# Tuning an antibody against a DUF1476 protein

The target is a DUF1476 domain-containing protein from Rhizobiaceae.

Target sequence: MADFRDRKKAMEDQYFQDAERTLKLKSRHDRLLAKWIAGLIGRDDVAGYADEITDARFKGGGDAGVLSKALADLQAAGHSISEQDVAAKMREFTVEAAEQL

Starting antibody Fv, numbered sequentially along each chain: VH: EVQLQQSGADLVKPGASVKLSCTASGFTLTKYNMHWVKQRPEQGLEWIGRIEPERGYIKYDPKFQGKATITTDTSSNTAYLQLSSLTSEDTAVYYCASNANVDGKPIWYWGQGTSVTVSS VL: DIQMTQSPASLSASVGETVTITCRASGNDPFALAWYQQKQGKSPQLLVYSRDKLADGVPSRFSGSGSGTQYSLKINSLQPEDFGSYYCQHELGFPWTFGGGTKLEIK

Structure prediction before any mutation:
Amino acid sequence: MADFRDRKKAMEDQYFQDAERTLKLKSRHDRLLAKWIAGLIGRDDVAGYADEITDARFKGGGDAGVLSKALADLQAAGHSISEQDVAAKMREFTVEAAEQL
Amino acid sequence: EVQLQQSGADLVKPGASVKLSCTASGFTLTKYNMHWVKQRPEQGLEWIGRIEPERGYIKYDPKFQGKATITTDTSSNTAYLQLSSLTSEDTAVYYCASNANVDGKPIWYWGQGTSVTVSS
Amino acid sequence: DIQMTQSPASLSASVGETVTITCRASGNDPFALAWYQQKQGKSPQLLVYSRDKLADGVPSRFSGSGSGTQYSLKINSLQPEDFGSYYCQHELGFPWTFGGGTKLEIK
């Protein structure tokens, strides 16, 4: 009985640690992406732009919301970058963010 | 008809300033990015900078920082390029160009160019 | 800043020939590489955007290609209206930079 309860608690602790790691990964990814985009669009307030990217994540269904906002902002700045190219950069920033954890 | 109409040729003295204009017809200038491009005789194209009027973002090539000032006037649908402290190096044709992206496709409108000659 | 090294600086060709103009970017991130045509006394006009996409109204005899730091504009079966100057441009990030240009002349 105690041995089963200890195993259940260990599984629950691992689940929460994995979820926390995922949130840290997405947060770091969004900061890296925002810095890159802010430079491309001429936005001086990088921290404020990062908040907009984070907001798009929560309001836009995760990575899809971030991608949609990133693409729209780059196109409004006159860049001809494709959705595929933006998604590729997001994958690169995901790798970089994982290395920083 | 969609066009960008630029002001006429200017002959100016060294050390003076000049303000070039670029007026949009058939579209609202502030919904597009506005670029200025320099072309000296026997030389290629040089990007000066751009303004995105809707969001207020402006960038210059570092070579033109302090030389060029880009502005817009919404009421007249006109963009301006001011060049200060003119030298012979500023003798060139200057183009305005507006761009936007619609459904992932670029739209570009170019003005006809304005010749600026700096001579003593 | 990304610098663009364009070659050749000038090129002579006959109507009906195929020519290739190249650009090398100094940086690693040239997703938005464009090509422009400029005829004598006229403003530049967009030919290719995003490395390999033709602008509206551009004939299919024009094509762009490349990846990494190496890019090409190919013109198949040259027509009389194709003679003029050609510029590559890196437009992802500021400042935007142009190549030095290629003057394409009739032989």
């Amino acid at each position: 009985m105690a041995d089963f309860r200890d195993r259940k608690k260990a599984m629950e602790d691992q689940y929460f640690q994995d979820a926390e790691r995922t949130l840290k990964l997405k947060s770091r990814h969004d900061r890296l992406l925002a810095k890159w985009i802010a430079g491309l669009i001429g936005r001086d307030d990088v921290a404020g732009y990062a908040d907009e990217i984070t907001d798009a994540r929560f309001k836009g269904g995760g990575d899809a919301g971030v991608l949609s906002k990133a693409l729209a902002d780059l196109q409004a700045a006159g860049h001809s970058i494709s959705e595929q190219d933006v998604a590729a950069k997001m994958r690169e920033f995901t790798v970089e963010a994982a290395e920083q954890l | 008809e969609v066009q960008l109409q630029q002001s006429g040729a200017d002959l100016v003295k060294p050390g003076a300033s000049v303000k070039l204009s670029c007026t949009a017809s058939g579209f609202t200038l502030t919904k597009y990015n506005m670029h200025w491009v320099k072309q000296r005789p026997e030389q290629g194209l040089e990007w000066i900078g751009r303004i995105e009027p809707e969001r207020g973002y402006i960038k210059y090539d570092p070579k033109f920082q302090g030389k060029a000032t880009i502005t817009t006037d919404t009421s007249s649908n006109t963009a301006y390029l001011q060049l200060s402290s003119l030298t012979s190096e500023d003798t060139a044709v200057y183009y305005c160009a507006s761009n936007a992206n619609v459904d992932g496709k670029p739209i570009w409108y170019w003005g006809q160019g304005t010749s600026v000659t700096v001579s003593s | 800043d990304i610098q663009m090294t364009q070659s050749p600086a000038s090129l002579s060709a006959s109507v009906g020939e195929t020519v290739t103009i190249t650009c090398r970017a100094s940086g690693n991130d040239p997703f938005a590489l464009a090509w422009y045509q400029q005829k004598q006394g006229k403003s530049p006009q967009l030919l290719v955007y995003s490395r390999d996409k033709l602008a509206d109204g551009v004939p299919s005899r024009f094509s762009g290609s490349g990846s990494g730091t190496q890019y090409s504009l190919k013109i198949n079966s040259l027509q009389p209206e194709d003679f003029g100057s050609y510029y590559c441009q890196h437009e992802l990030g500021f400042p935007w930079t142009f190549g030095g240009g290629t003057k394409l002349e009739i032989k």

All structures and effects on binding described here are computed, not measured.

## 1. What do VH Asn33Gly and VL Asp29Asn do?

Prediction: Together they are expected to diminish binding, so the starting Fv remains the working design.

VH Asn33, in CDR-H1, hydrogen-bonds to the backbone of target Ala76. Glycine has no side chain to make that bond, and the salt bridge from VH Arg55 to target Asp73 also disappears. VL position 29 makes no lasting contact in either form.

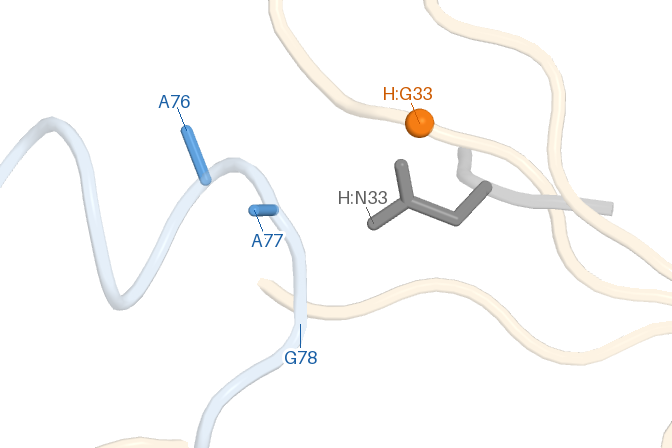
VH Asn33Gly, with the old residue in gray, the new in orange, and target Ala76, Ala77 and Gly78 in blue. Throughout, dashed lines are the polar contacts of just the one model drawn; the description keeps to bonds found in a majority of the models.

## 2. What about VH Asn33Arg with VH Tyr57Lys?

Prediction: A large predicted loss.

VH Tyr57, in CDR-H2, rests against target Ile41 and Arg43 and hydrogen-bonds to the latter. A lysine there might repel that arginine, but the variant cannot be placed reliably on the target, so its contacts are unknown.

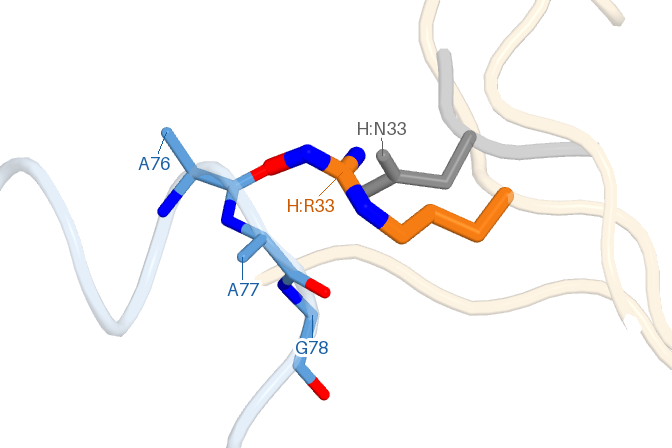
VH Asn33Arg beside target Ala76, Ala77 and Gly78.

## 3. How does VH Asn33Thr fare alone?

Prediction: Predicted affinity decreases sharply.

No convincing complex emerges, and here a single mutation is responsible. Threonine is polar but shorter than asparagine and branched near the backbone, so it may be unable to reach target Ala76.

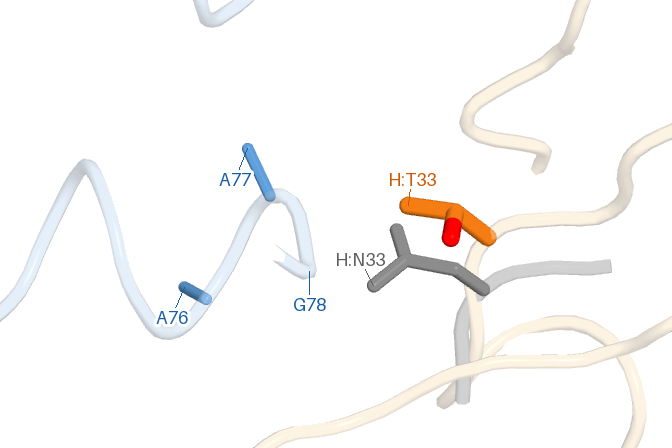
VH Asn33Thr near target Ala76, Ala77 and Gly78.

## 4. What happens with VH Tyr57Trp, VH Pro106Tyr and VL Leu92Phe?

Prediction: The trio is predicted to be harmful.

Two of the rings add contacts: VH Tyr106 bonds to the backbone of target Gly78 and meets target His79 and Ser80, while VL Phe92 reaches target Trp36. However, VH Trp57 trades target Ile41 and Arg43 for Gly42, and the VH Arg55 salt bridge breaks. The CDR-H2 losses may outweigh the added packing.

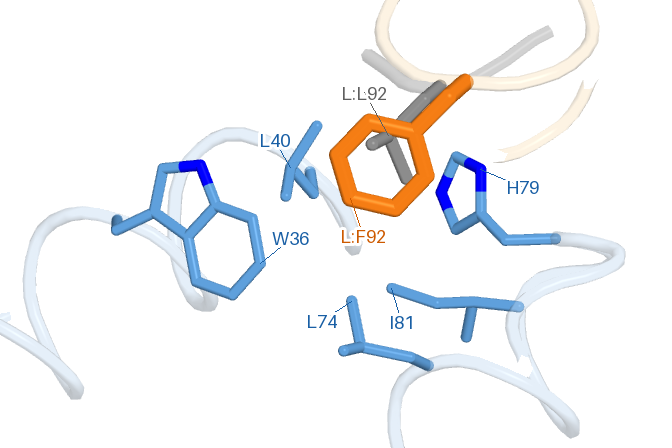
VL Leu92Phe among target Trp36, Leu40, His79 and Ile81.

## 5. What do VH Arg55Tyr and VL Arg51Tyr change?

Prediction: They are expected to diminish binding greatly.

Both arginines form salt bridges, VH Arg55 with target Asp73 and VL Arg51 with target Asp85. Neutral tyrosine cannot replace either charge, which may be why no dependable binding arrangement appears.

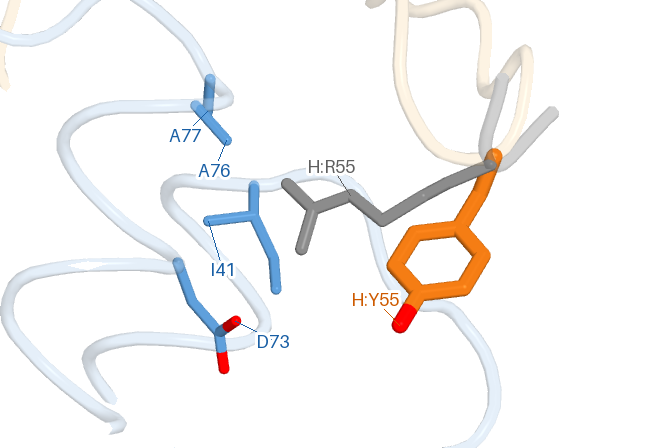
VH Arg55Tyr with target Ile41, Asp73, Ala76 and Ala77.

## 6. How do VH Asn99Ile, VH Gly104Ser and VL Ser50Pro fare?

Prediction: Computed affinity falls steeply.

VH Asn99 and VL Ser50 hydrogen-bond to the target backbone at Gly78 and Ser80 respectively, while VH Gly104 only grazes target Gln75. Isoleucine and proline side chains cannot form such bonds, though the variant's placement is too uncertain to confirm this explanation.

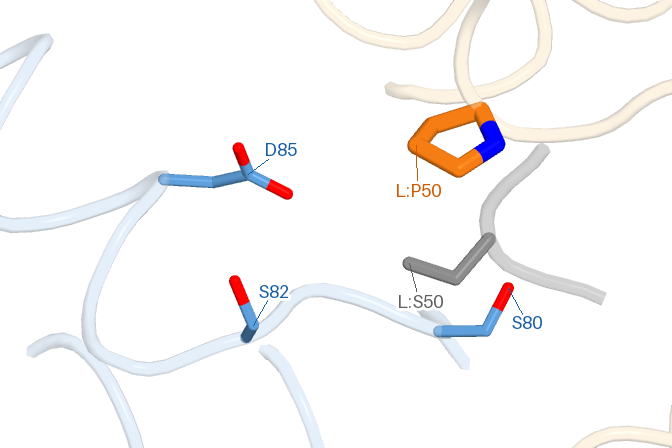
VL Ser50Pro near target Ser80, Ser82 and Asp85.

## 7. What follows from VH Arg55Gly, VH Tyr57Glu and VL Ser50Ala?

Prediction: The set is predicted to be very harmful.

It removes the charge paired with target Asp73, puts an acid where a ring lay against target Ile41, and deletes a hydroxyl near target Ser80. Any of these could matter, and no trustworthy complex is available to distinguish them.

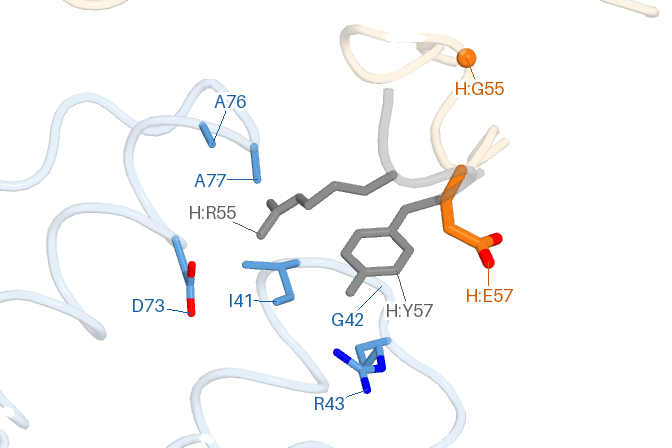
VH Tyr57Glu and VH Arg55Gly with target Ile41, Arg43 and Asp73.

## 8. What about VH Arg55Phe with VL Leu92Ile?

Prediction: Modelled affinity drops a long way.

Phenylalanine cannot form a salt bridge with target Asp73. Isoleucine reshapes a CDR-L3 side chain that nestles against target Leu40, His79 and Ile81. How the variant would sit on the target is unresolved.

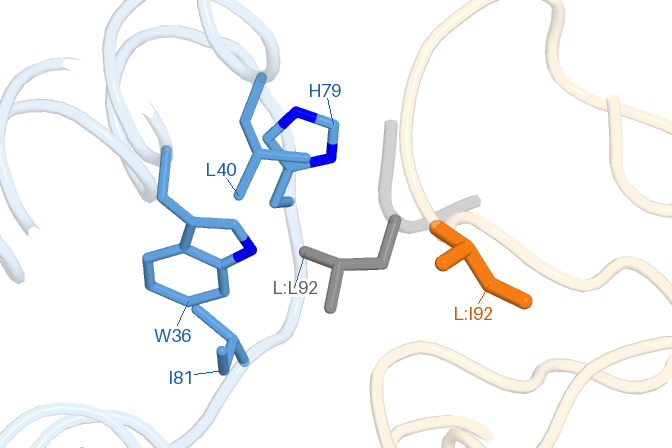
VL Leu92Ile, overlaid on the working design's pose, with target Trp36, Leu40, His79 and Ile81.

## 9. What does VH Tyr57Ile do by itself?

Prediction: It is expected to diminish binding.

Isoleucine loses the hydrogen bond to target Arg43 and only brushes target Ile41 and Gly42. The VH Arg55 salt bridge also goes, as does the packing of VL Phe94 against target Leu40 and Ile41. Hydrophobicity alone seems insufficient here, and tyrosine's reach and hydroxyl probably both count.

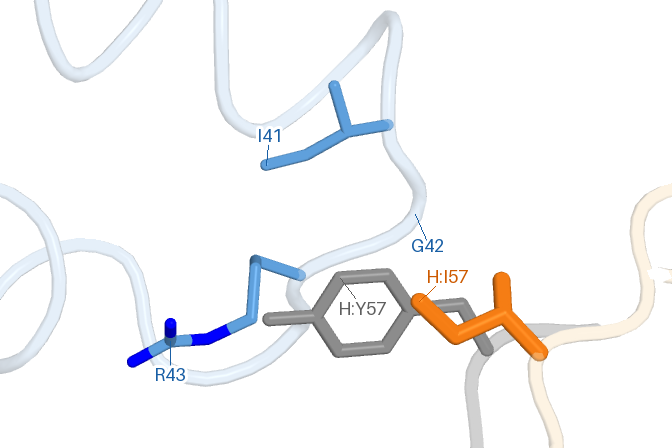
VH Tyr57Ile beside target Ile41, Gly42 and Arg43.

## 10. How do VH Asn101Val and VH Pro106Ser affect binding?

Prediction: Predicted affinity increases, and both mutations enter the working design.

In CDR-H3, VH Asn101 touches target Gln75 and bonds to the backbone of target His79. Valine gives up the bond but fits against target Gln75, Gly78 and Ser80, suggesting that compact packing suits this loop. VH position 106 hardly meets target Ser80 before or after, but serine could alter the shape of CDR-H3, so the credit cannot be divided.

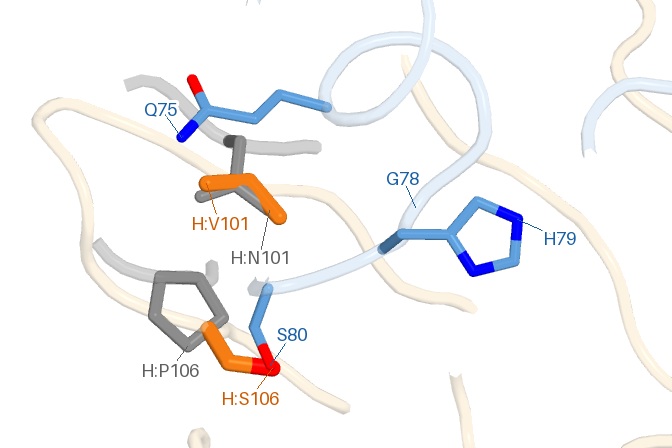
VH Asn101Val and VH Pro106Ser with target Gln75, Gly78, His79 and Ser80.

## 11. What comes of VH Asn33Ile, VH Val101His and VL Arg51Thr?

Prediction: A predicted loss against the updated working design.

VH Ile33 still touches target Ala77 but cannot bond to target Ala76, and VL Thr51 drops the salt bridge to target Asp85. VH His101 gains a bond to the backbone of target Gln75, apparently too little compensation, especially as VH Arg55 also releases target Asp73.

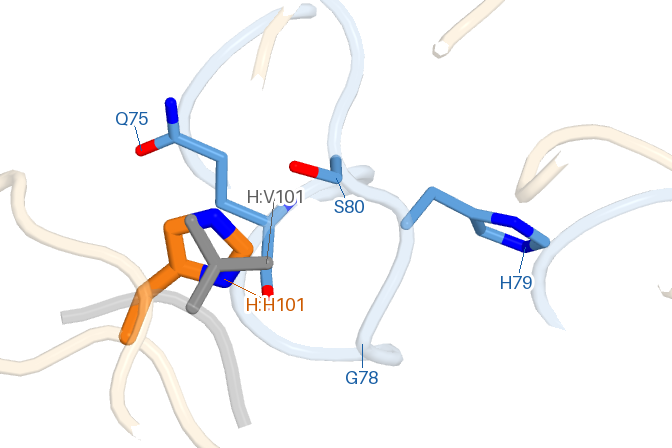
VH Val101His near target Gln75, Gly78, His79 and Ser80.

## 12. What do VH Arg55Val and VH Tyr57Phe do together?

Prediction: They are predicted to diminish binding severely.

Valine abandons target Asp73. Phenylalanine, lacking the hydroxyl, keeps target Gly42 but loses Ile41 and Arg43. VH Asn33 also parts from target Ala76 and Ala77, suggesting that these neighboring contacts support one another.

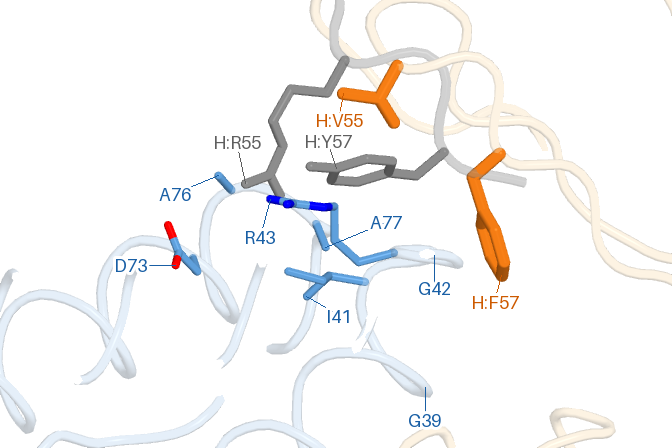
VH Tyr57Phe and VH Arg55Val with target Ile41, Gly42, Arg43 and Asp73.

## 13. What about VH Arg50Ile with VL Arg51Lys?

Prediction: Computed affinity decreases.

VL Lys51 preserves the salt bridge to target Asp85. VH Ile50, however, cannot make arginine's hydrogen bonds to the target backbone at Ile41 and Ala77, and VH Arg55 switches from target Asp73 to Ile41. The VH mutation looks the likelier cause, although it is not tested alone.

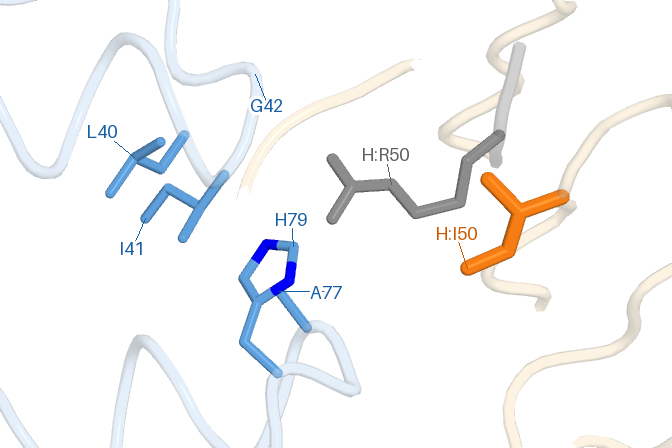
VH Arg50Ile among target Leu40, Ile41, Ala77 and His79.

## 14. How do VH Lys31Arg, VH Val101Asn and VL Leu92Phe fare?

Prediction: The predicted loss is large.

Restoring VH Asn101 recovers the bond to target His79 but sacrifices valine's packing. VL Phe92 touches the same target residues as leucine, and VH position 31 has no consistent contact either way. The lost packing may contribute, but the contacts do not explain so large a drop.

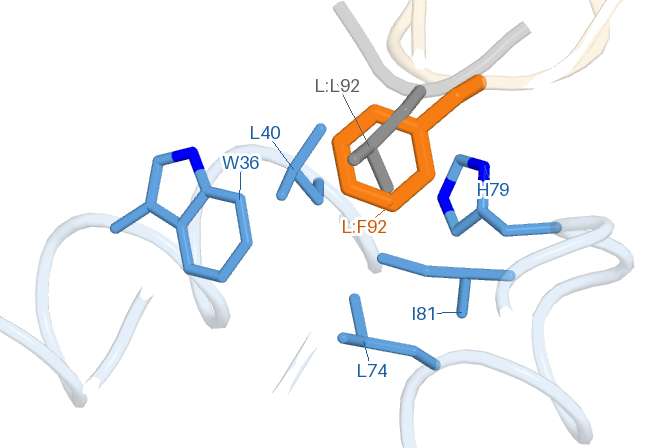
VL Leu92Phe with target Trp36, Leu40, His79 and Ile81.

## 15. What happens with VH Arg55Tyr and VH Val101Asn?

Prediction: This pair is expected to be strongly harmful.

VH Tyr55 finds no stable partner to replace target Asp73. VH Asn101 retains target Gln75 but loses Gly78 and Ser80. Giving up a salt bridge and loop packing together plausibly accounts for the result.

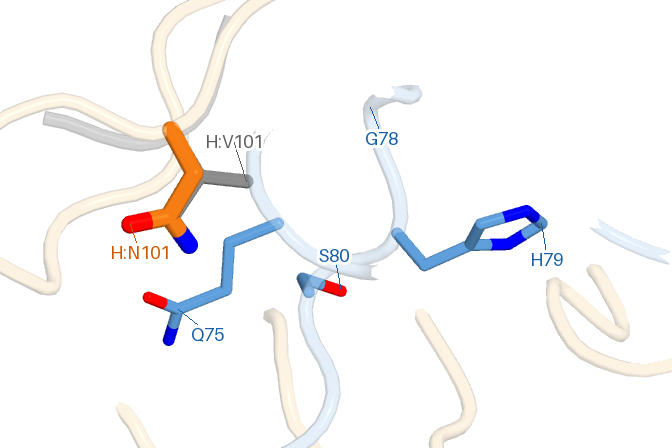
VH Val101Asn beside target Gln75, Gly78, His79 and Ser80.

## 16. What does VH Glu52Leu do alone?

Prediction: It is predicted to boost binding and joins the working design.

Both side chains merely skim target Ala76 and Ala77. The contacts change elsewhere: VH Lys59 gains a salt bridge to target Asp44, VH Val101 reaches target His79, and VL Phe31 meets target Trp36 while leaving Asp85. VH Arg55 loses its backbone bond to target Asp73 but keeps the salt bridge. Removing a charge beside two nonpolar alanines may let the interface settle more comfortably.

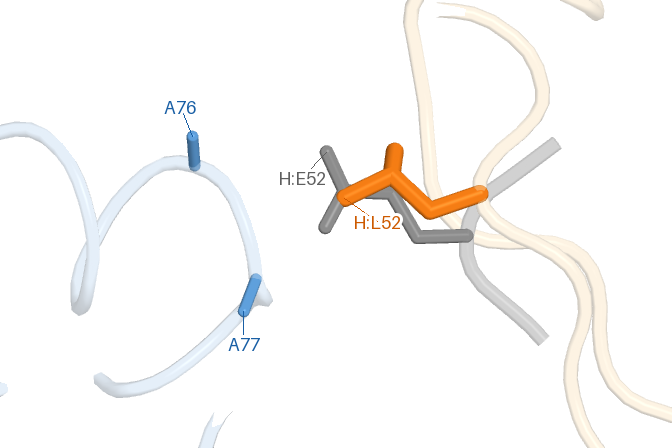
VH Glu52Leu near target Ala76 and Ala77.

## 17. What follows from VH Leu29Ile, VL Glu91Gln and VL Leu92Tyr?

Prediction: A predicted gain, and all three are carried forward.

VH position 29 stays off the interface, VL Gln91 touches target His79 more lightly than glutamate does, and VL Tyr92 lies against target Leu40 just as leucine does. These contacts do not explain the improvement or single out a mutation.

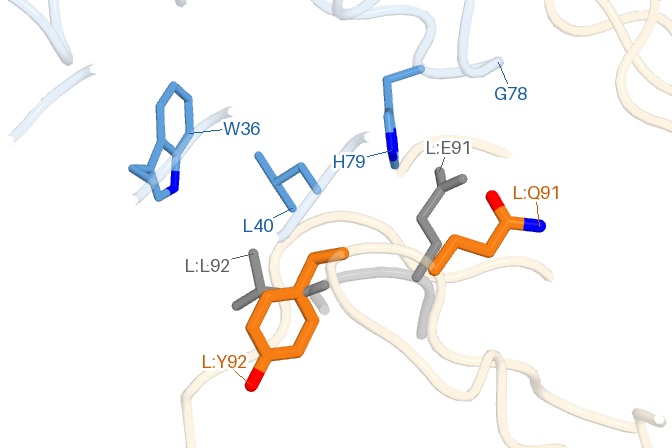
VL Leu92Tyr and VL Glu91Gln with target Trp36, Leu40, Gly78 and His79.

## 18. How do VH Arg55Glu, VL Phe31Thr and VL Tyr92Phe affect binding?

Prediction: Modelled affinity decreases greatly, so the working design stands.

Glutamate replaces the partner of target Asp73 with a like charge, and the salt bridge vanishes. The small VL Thr31 loses the ring's contacts with target Trp36 and Leu40, and VH Asn33 disengages from target Ala76 and Ala77. VL Phe92 picks up target Trp36, seemingly not enough to compensate.

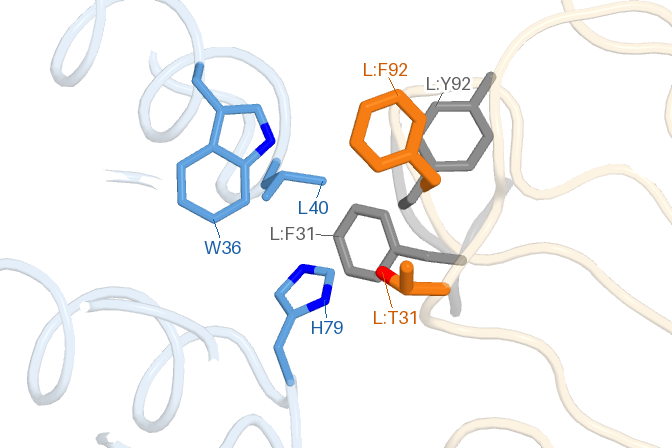
VL Tyr92Phe and VL Phe31Thr beside target Trp36, Leu40 and His79.

## What does this target want from a binder?

The best design carries VH Leu29Ile, Glu52Leu, Asn101Val and Pro106Ser, plus VL Glu91Gln and Leu92Tyr. Its predicted binding is far better than that of the starting Fv, and its interface is modelled with confidence.

Final sequence: VH: EVQLQQSGADLVKPGASVKLSCTASGFTITKYNMHWVKQRPEQGLEWIGRILPERGYIKYDPKFQGKATITTDTSSNTAYLQLSSLTSEDTAVYYCASNAVVDGKSIWYWGQGTSVTVSS VL: DIQMTQSPASLSASVGETVTITCRASGNDPFALAWYQQKQGKSPQLLVYSRDKLADGVPSRFSGSGSGTQYSLKINSLQPEDFGSYYCQHQYGFPWTFGGGTKLEIK

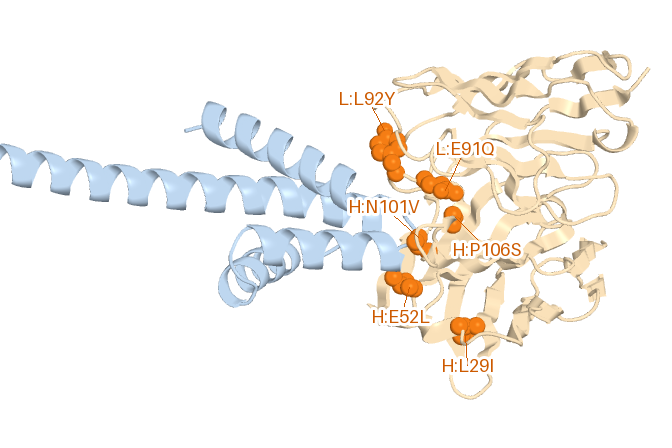
The final complex, with the target in pale blue, the antibody in pale orange and the mutated side chains as orange spheres.

The predictions favor specific polar partners on VH: Asn33 and Arg50 for the target backbone at Ala76 and Ile41, Tyr57 for target Ile41 through Arg43, and positive charges at 55 and 59 for target Asp73 and Asp44. Single mutations support VH Asn33 and Tyr57 most directly. Every variant replacing VH Arg55 shows a large predicted loss, though each carries other mutations too.

Around these, the predictions favor nonpolar side chains: leucine over glutamate at VH 52, and probably a compact valine at VH 101 against target Gln75 and Gly78 through Ser80. VL supplies aromatic packing, with Phe31 and Tyr92 on the target's Trp36 and Leu40 patch, Phe94 on target Ile41, Trp96 on target His79 and Tyr49 on target Ser80.

They disfavor removing the charge facing target Asp73, replacing VH Asn33, or swapping VH Tyr57 for another hydrophobic residue. Extra bulk is no shortcut either, since new contacts can accompany a predicted loss when these polar anchors slip.